Researcher: The target is the copper homeostasis protein CutC homolog from Bacteroidota.

Target sequence: MKYNLEVCSFTIQSCIIAEEAGAARVELCDNPLEGGTTPSYGTIKNARDKISIQLFPIIRPRPRDYFYDDDEWQIVVDDIAMCKDLGCNGISVGVQKSGGEIDAGRLKRIVELAWPMEA

Starting minibinder: MRISLFSKKIDFKFNDKEKLDPEDILRRIVRYLKELMDSGEFPENTTVKISEPEVDEEGNIKYVRVYIIYDIN

The predicted pose of the binder on its target:
């Protein structure tokens, strides 16, 4: 009988409280009023230093849809590498084509880029 | 076999006349849900996701939303 208790956190203090209270995982975000965007390097680094539970930053360079142009896509790629280098356990990400359907090609690249992190 | 994800939304609502510490609320909700979920049975890969508190225009906490996400085939 297993479940994952995850807290969506927008601050390092929220991450600490989530761990202290017994959560298994945090999804770390910035910009709560925009539905969550990629937190800064410093936020992720310090969160990793302060908690031992699973750390899953959101990878979302800007609000709105998930149909990223080439520059935005490169940000996604670079931020995945950042999270891996900082010892994150996984990432939370979405990608779509112009019609709104899942971009299976980019999704495959994300899984490959994130490995061994969970995506 | 097909994998299907289902999500269910539960709101923990708070008295709008009460000034509540967001950190204390988070702590209370995590502990409550952990205790409740530890006593139950779930499909494999169930995720219980606690969102950041929603606040009103004055900064008072209105509710905390919880998503239950699981595979239902």
């Amino acid at each position: 009988m297993k479940y994952n208790l995850e807290v969506c956190s927008f601050t390092i203090q929220s991450c600490i409280i989530a761990e202290e209270a017994g959560a298994a995982r945090v999804e770390l975000c910035d910009n709560p009023l925009e539905g969550g965007t990629t937190p800064s390097y410093g936020t992720i680094k310090n969160a990793r230093d302060k908690i031992s539970i699973q750390l899953f930053p959101i990878i979302r360079p800007r609000p709105r849809d998930y149909f990223y142009d080439d520059d935005e896509w490169q940000i996604v790629v670079d931020d995945i590498a950042m999270c891996k280098d900082l010892g994150c356990n996984g990432i939370s990400v979405g990608v779509q084509k112009s019609g709104g359907e899942i971009d299976a090609g980019r999704l495959k690249r994300i899984v490959e880029l994130a490995w061994p992190m969970e995506a | 076999m097909r994998i299907s994800l289902f999500s269910k939304k539960i709101d923990f609502k708070f008295n709008d006349k009460e000034k509540l510490d967001p950190e204390d609320i988070l702590r209370r909700i995590v502990r409550y849900l952990k205790e409740l979920m530890d006593s139950g049975e779930f499909p494999e890969n169930t995720t219980v996701k606690i969102s950041e508190p929603e606040v009103d225009e004055e900064g008072n906490i209105k509710y905390v939303r919880v998503y239950i996400i699981y595979d239902i085939n």

Modeller: None of these binders has been made or assayed, so all structures and binding effects are predictions.

Researcher: Good or bad for binding: Val48→Thr/Ile50→Leu in the binder?

Modeller: Bad, by prediction. Both positions lie on the binder's second strand and keep their backbone hydrogen bonds to target Asn4, Glu6 and Cys8. However, Ile50 touches target Leu5 and Val7, whereas Leu50 reaches only Val7, and Thr48 brings a polar group near Leu5. Either mutation could spoil the hydrophobic fit.

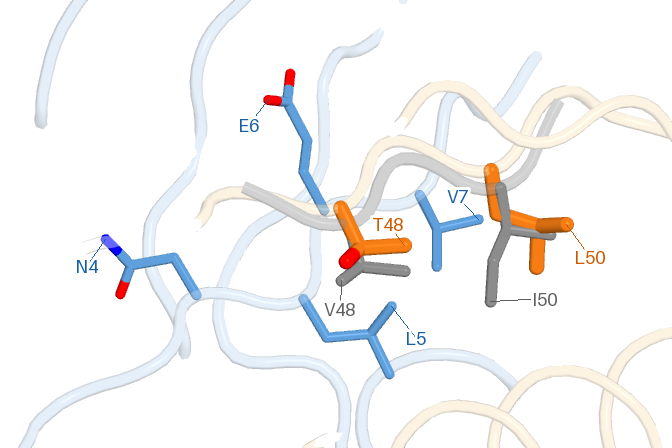
Val48→Thr/Ile50→Leu, with old side chains gray, new ones orange, and target Asn4, Leu5, Glu6 and Val7 blue. Each close-up shows one of several predicted models, with close polar atoms joined by dashes; the text follows the consensus of the predictions, so the two can differ.

Researcher: What's Leu26→Trp/Thr47→Tyr likely to do to binding?

Modeller: The prediction is weaker binding. Leu26, on the binder's helix, rests against target Val7, Ser14 and Ile17. Tryptophan hydrogen-bonds to Ser14 but loses Val7, and binder Val30 and Arg31 also lose contacts. Its bulk may displace the helix, although Tyr47, now against target Asn4 and Arg25, could share responsibility.

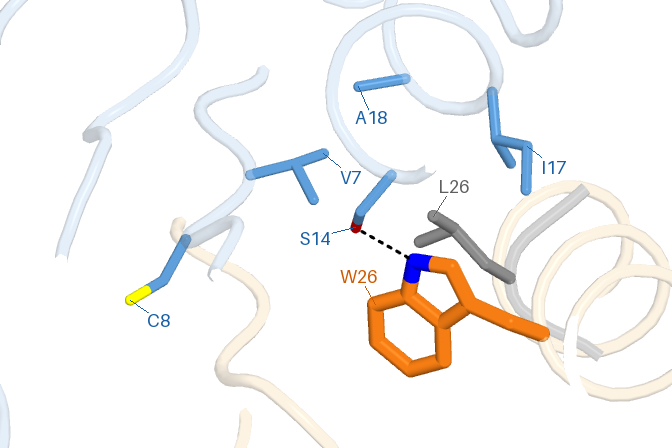
Leu26→Trp with target Val7, Cys8, Ser14, Ile17 and Ala18.

Researcher: Is the Glu23→Asn/Met37→Leu mutant a stronger or weaker binder than the parent sequence?

Modeller: Stronger, as modelled, so it becomes the parent sequence. On the helix, Asn23 keeps the contact with target Ile17, while Leu37 keeps target Tyr3 and adds Leu5. Binder Lys34 also reaches Leu5, and binder Asn45 gains a backbone hydrogen bond with target Lys2. Leucine may fill this hydrophobic patch better, but neither mutation is assessed alone.

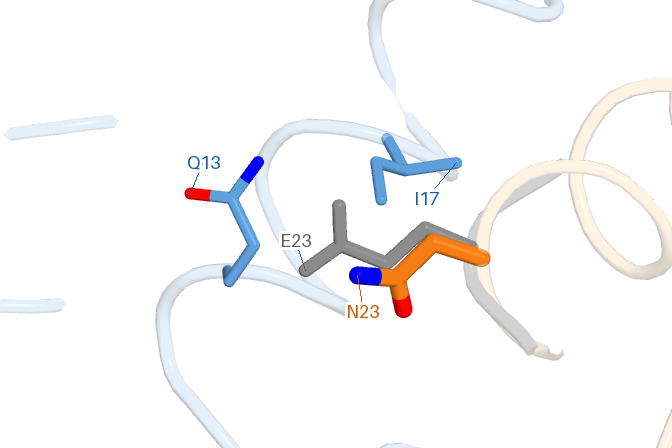
Glu23→Asn with target Gln13 and Ile17.

Researcher: Is Leu37→Ile/Asp38→Tyr good or bad for binding?

Modeller: Predicted to be very bad. In the parent sequence, Leu37 lies against target Tyr3 and Leu5, and Asp38 hydrogen-bonds to Tyr3. The mutant cannot be placed reliably on the target, so its contacts are unknown. A beta-branched residue beside a bulky ring might fit this end of the helix poorly.

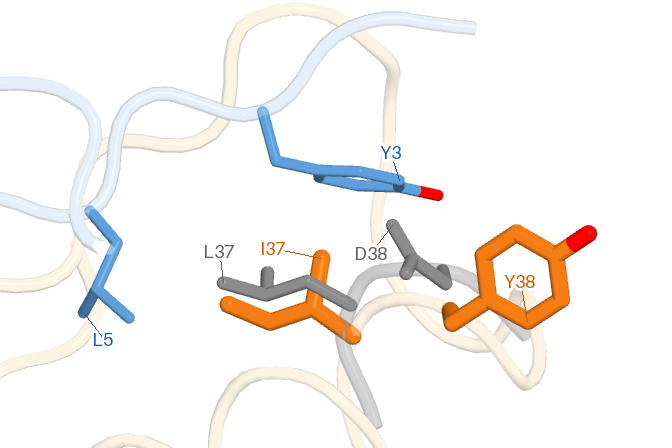
Leu37→Ile/Asp38→Tyr with target Tyr3 and Leu5.

Researcher: What's Arg27→Tyr likely to do to binding?

Modeller: Likely nothing, according to the prediction. This helix position trades a salt bridge with target Glu20 for ring contacts with Ile17, Glu20 and Ala21. The two kinds of interaction may be worth about the same, and Arg27 stays.

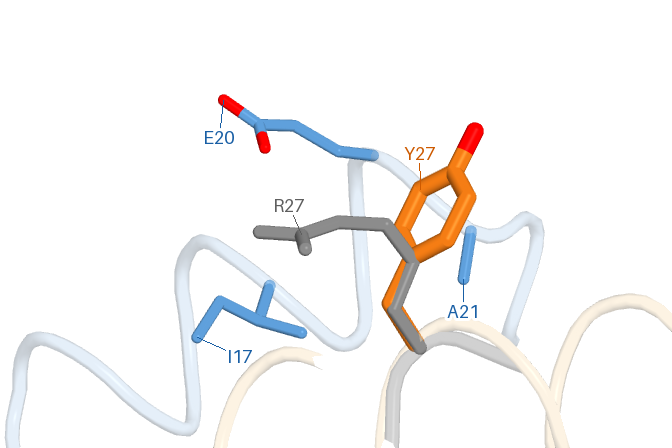
Arg27→Tyr with target Ile17, Glu20 and Ala21.

Researcher: Is Arg31→Tyr/Asp38→Asn stronger or weaker than the parent sequence?

Modeller: Much weaker, by prediction. Arg31 forms a salt bridge with target Glu20 and touches Ala21, while Tyr31 finds no lasting partner. Asn38 only grazes target Met1 and Tyr3, losing aspartate's hydrogen bond, and binder Lys34 loses its own bond to Tyr3. The charged groups may help seat the helix, though their separate contributions are unresolved.

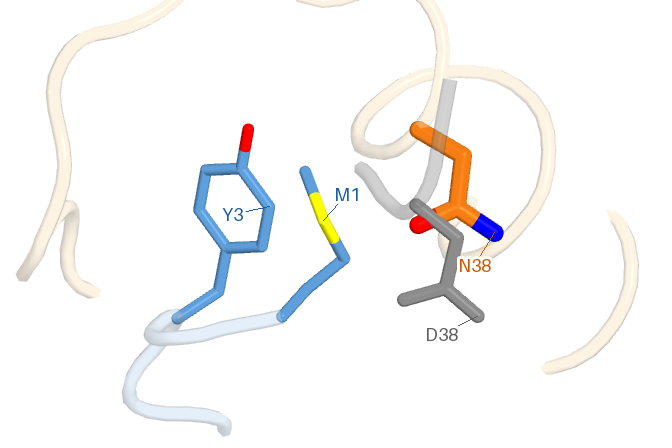
Asp38→Asn with target Met1 and Tyr3, the old binder overlaid on the new pose.

Researcher: Good or bad for binding: Asn45→Gly/Glu52→Tyr?

Modeller: Good, as computed, and both join the parent sequence. They sit in loops flanking the second strand. Gly45 keeps the backbone bond to target Lys2. Tyr52 gives up glutamate's hydrogen bonds to target Phe10 and Ser14 but still leans on both, and adds a backbone bond with Cys8. Longer strand pairing may help, as may glycine's flexibility.

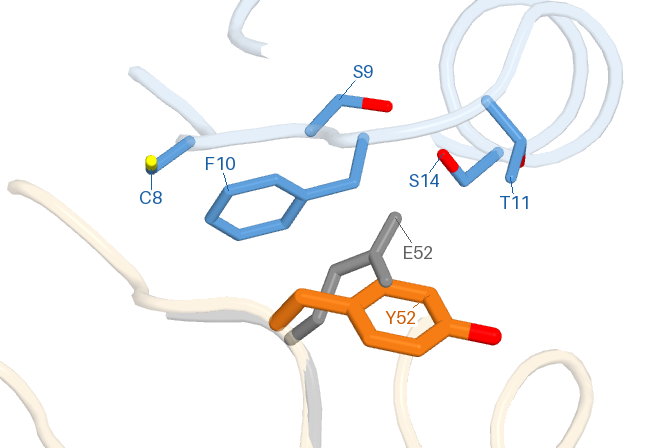
Glu52→Tyr with target Cys8, Ser9, Phe10, Thr11 and Ser14.

Researcher: What's Ser51→Arg likely to do?

Modeller: It is expected to enhance binding, and is carried forward. Serine at this strand position skims target Cys8, and arginine only skims Cys8 and Phe10. Elsewhere, binder Asn23 gains a hydrogen bond to target Gln13. These small changes don't clearly explain the gain.

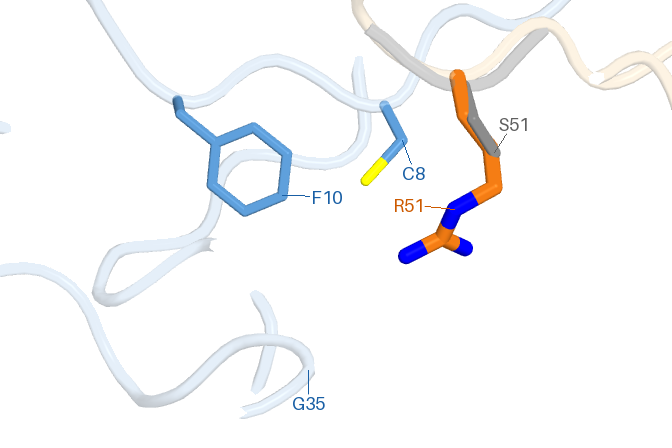
Ser51→Arg with target Cys8, Phe10 and Gly35.

Researcher: Does Ser4→Pro make a stronger or weaker binder?

Modeller: Neither, it is predicted to be about on par. Neither residue holds a target contact from this binder loop, so proline's rigidity seems tolerated. The parent sequence stands.

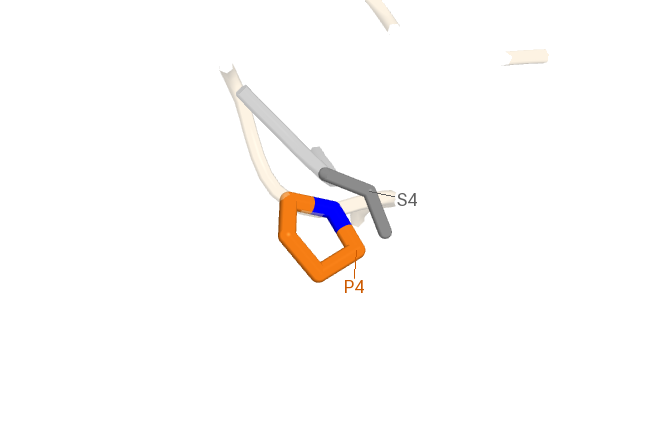
Ser4→Pro, with no target residue near enough to draw.

Researcher: Good or bad for binding: Lys19→Gly/Asp38→Glu?

Modeller: Neither good nor bad, as modelled, so neither is kept. Loop position 19 has no stable target contact before or after. Glu38 touches and hydrogen-bonds to target Tyr3 as aspartate does, suggesting that the carboxylate matters more than side-chain length.

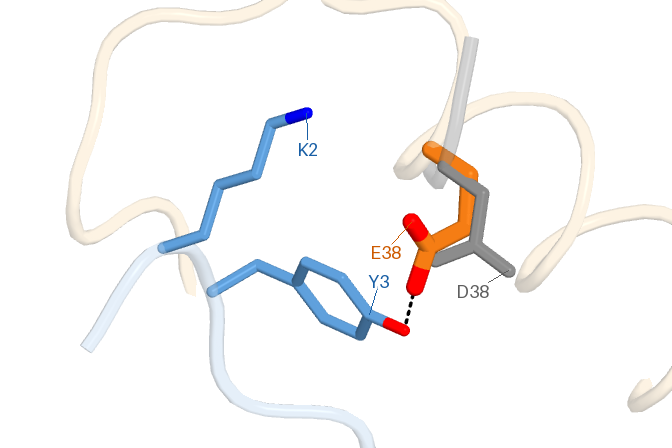
Asp38→Glu with target Lys2 and Tyr3.

Researcher: What's Asn23→Tyr/Val48→Leu likely to do to binding?

Modeller: Likely diminish it, the prediction says. Tyr23 hydrogen-bonds to target Thr11 instead of Gln13 and covers Gln13, Ser14 and Ile17, while Leu48 keeps valine's contacts. But binder Tyr52 loses its backbone bond to target Cys8 and its contact with Ser14. The new ring may crowd Tyr52, or leucine may suit the strand less well than valine.

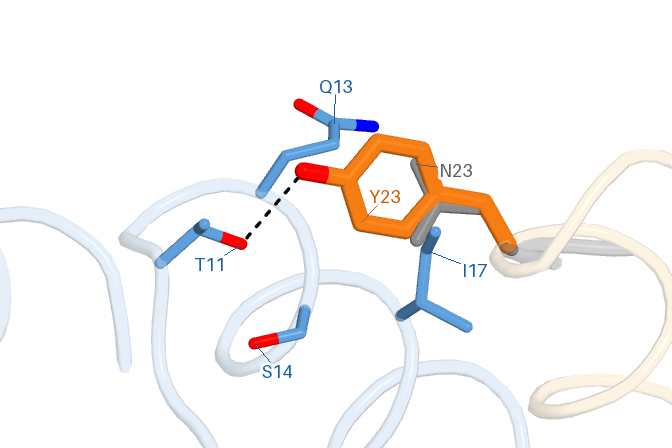
Asn23→Tyr with target Thr11, Gln13, Ser14 and Ile17.

Researcher: Is the Arg27→Met mutant stronger or weaker than the parent sequence?

Modeller: Neither, its computed binding is about level. Arginine here touches only target Ile17. Methionine adds Glu20 and Ala21, but binder Asn23 loses its bond to target Gln13. The extra contact brings no evident advantage, so arginine remains.

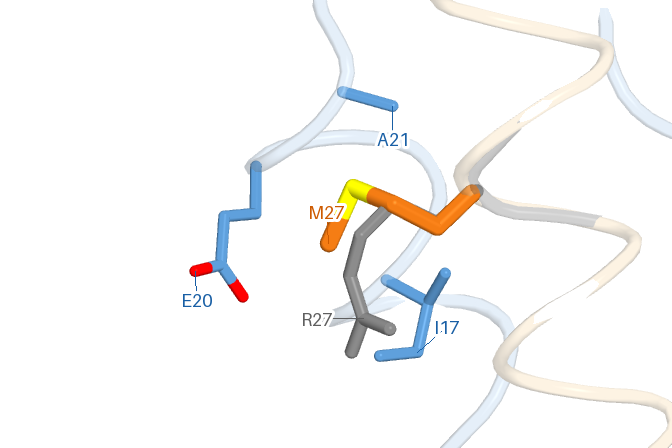
Arg27→Met with target Ile17, Glu20 and Ala21.

Researcher: Is Glu35→Arg good or bad for binding?

Modeller: Neither, by prediction, and it is not adopted. This helix position engages the target with neither charge. The bond from binder Asn23 to target Gln13 disappears again, which suggests it contributes little.

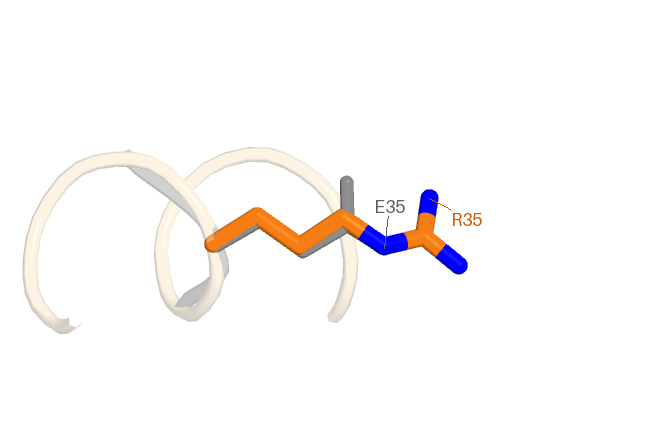
Glu35→Arg, with no target residue near enough to draw.

Researcher: What's the binder's Met1→Ser/Arg27→Met likely to do?

Modeller: Likely nothing to predicted binding, so the parent sequence stays. The binder's first residue has no persistent target contact either way. Met27 again spreads across target Ile17, Glu20 and Ala21, with the same result as on its own.

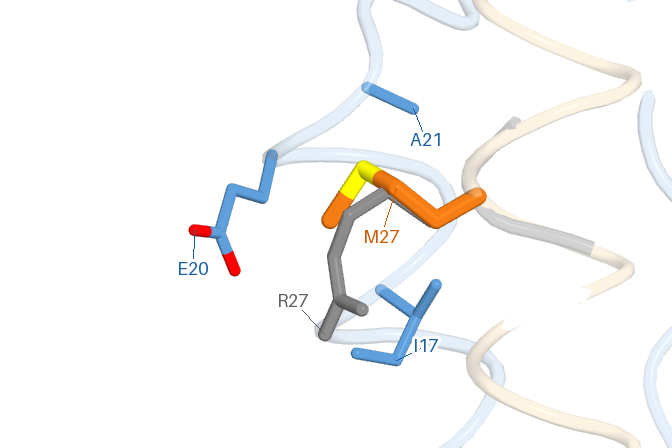
Arg27→Met beside target Ile17, Glu20 and Ala21.

Researcher: Does Thr46→Gln give a stronger or weaker binder?

Modeller: Far weaker, as modelled. This loop residue keeps its backbone bond to target Asn4. Yet binder Lys34 and Leu37 both lose target Leu5, and Lys34 loses its hydrogen bond to Tyr3, despite a new salt bridge from binder Lys49 to target Glu27. Threonine's compact, branched side chain may help position the helix beside the strand.

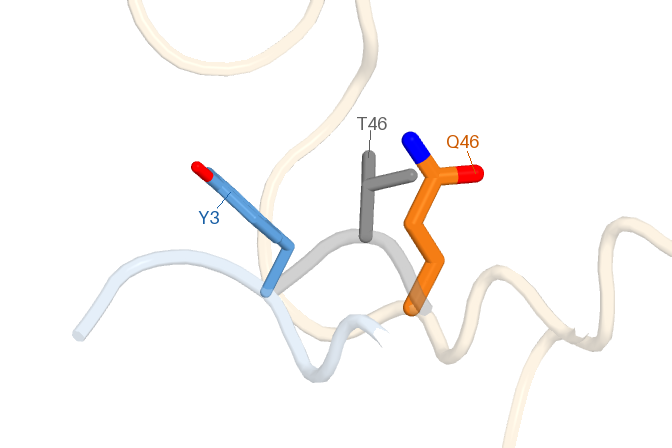
Thr46→Gln with target Tyr3.

Researcher: Good or bad for binding: Lys9→Thr/Glu54→Leu?

Modeller: Very bad, by prediction. Binder position 9, on the first strand, and position 54, in a loop, make no sustained target contact in either version. Binder Asn23, Lys34 and Tyr52 lose interactions with target Gln13, Leu5 and Ser14, respectively. Direct contacts don't explain the drop, though an effect on the binder's fold is possible.

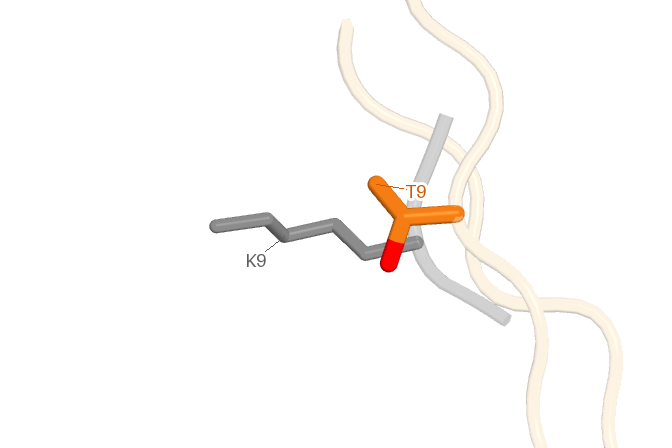
Lys9→Thr, with no target residue near enough to draw.

Researcher: Which design comes out best overall?

Modeller: The one carrying Glu23→Asn/Met37→Leu/Asn45→Gly/Ser51→Arg/Glu52→Tyr. It is predicted to be far better than the start, with a confidently modelled interface.

Final sequence: MRISLFSKKIDFKFNDKEKLDPNDILRRIVRYLKELLDSGEFPEGTTVKIRYPEVDEEGNIKYVRVYIIYDIN

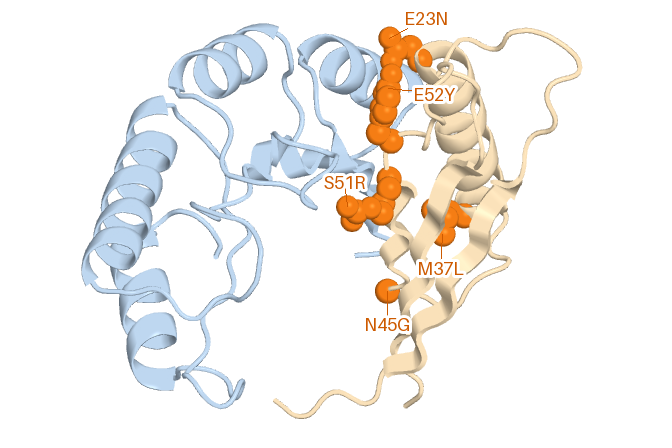
The final complex, with the target pale blue, the binder pale orange and side chains that differ from the start as orange spheres.

Researcher: What does this target want from a binder?

Modeller: The predictions favor a paired strand with a helix alongside. Binder positions 45, 46, 48, 50 and 52 make backbone bonds along target Lys2, Asn4, Glu6 and Cys8. Hydrophobic, beta-branched Val48 and Ile50 cover target Leu5 and Val7, and Tyr52 sets a ring against target Phe10. Single mutations support Thr46 over glutamine and Arg51 over serine, perhaps for indirect reasons.

On the binder's helix, they favor aliphatic residues of moderate size: Leu26 against target Val7 and Ile17, Val30 against Ala21 and Ala23, and Leu37 against Tyr3 and Leu5. Binder Lys34 and a carboxylate at 38 hydrogen-bond to target Tyr3, while position 27 accepts arginine, tyrosine or methionine.

They disfavor mutants with large rings at binder positions 23, 26, 31 or 38, or replacements for Val48 and Ile50, although all that evidence comes from paired mutations. Positions outside the interface also need care, as Lys9→Thr/Glu54→Leu shows.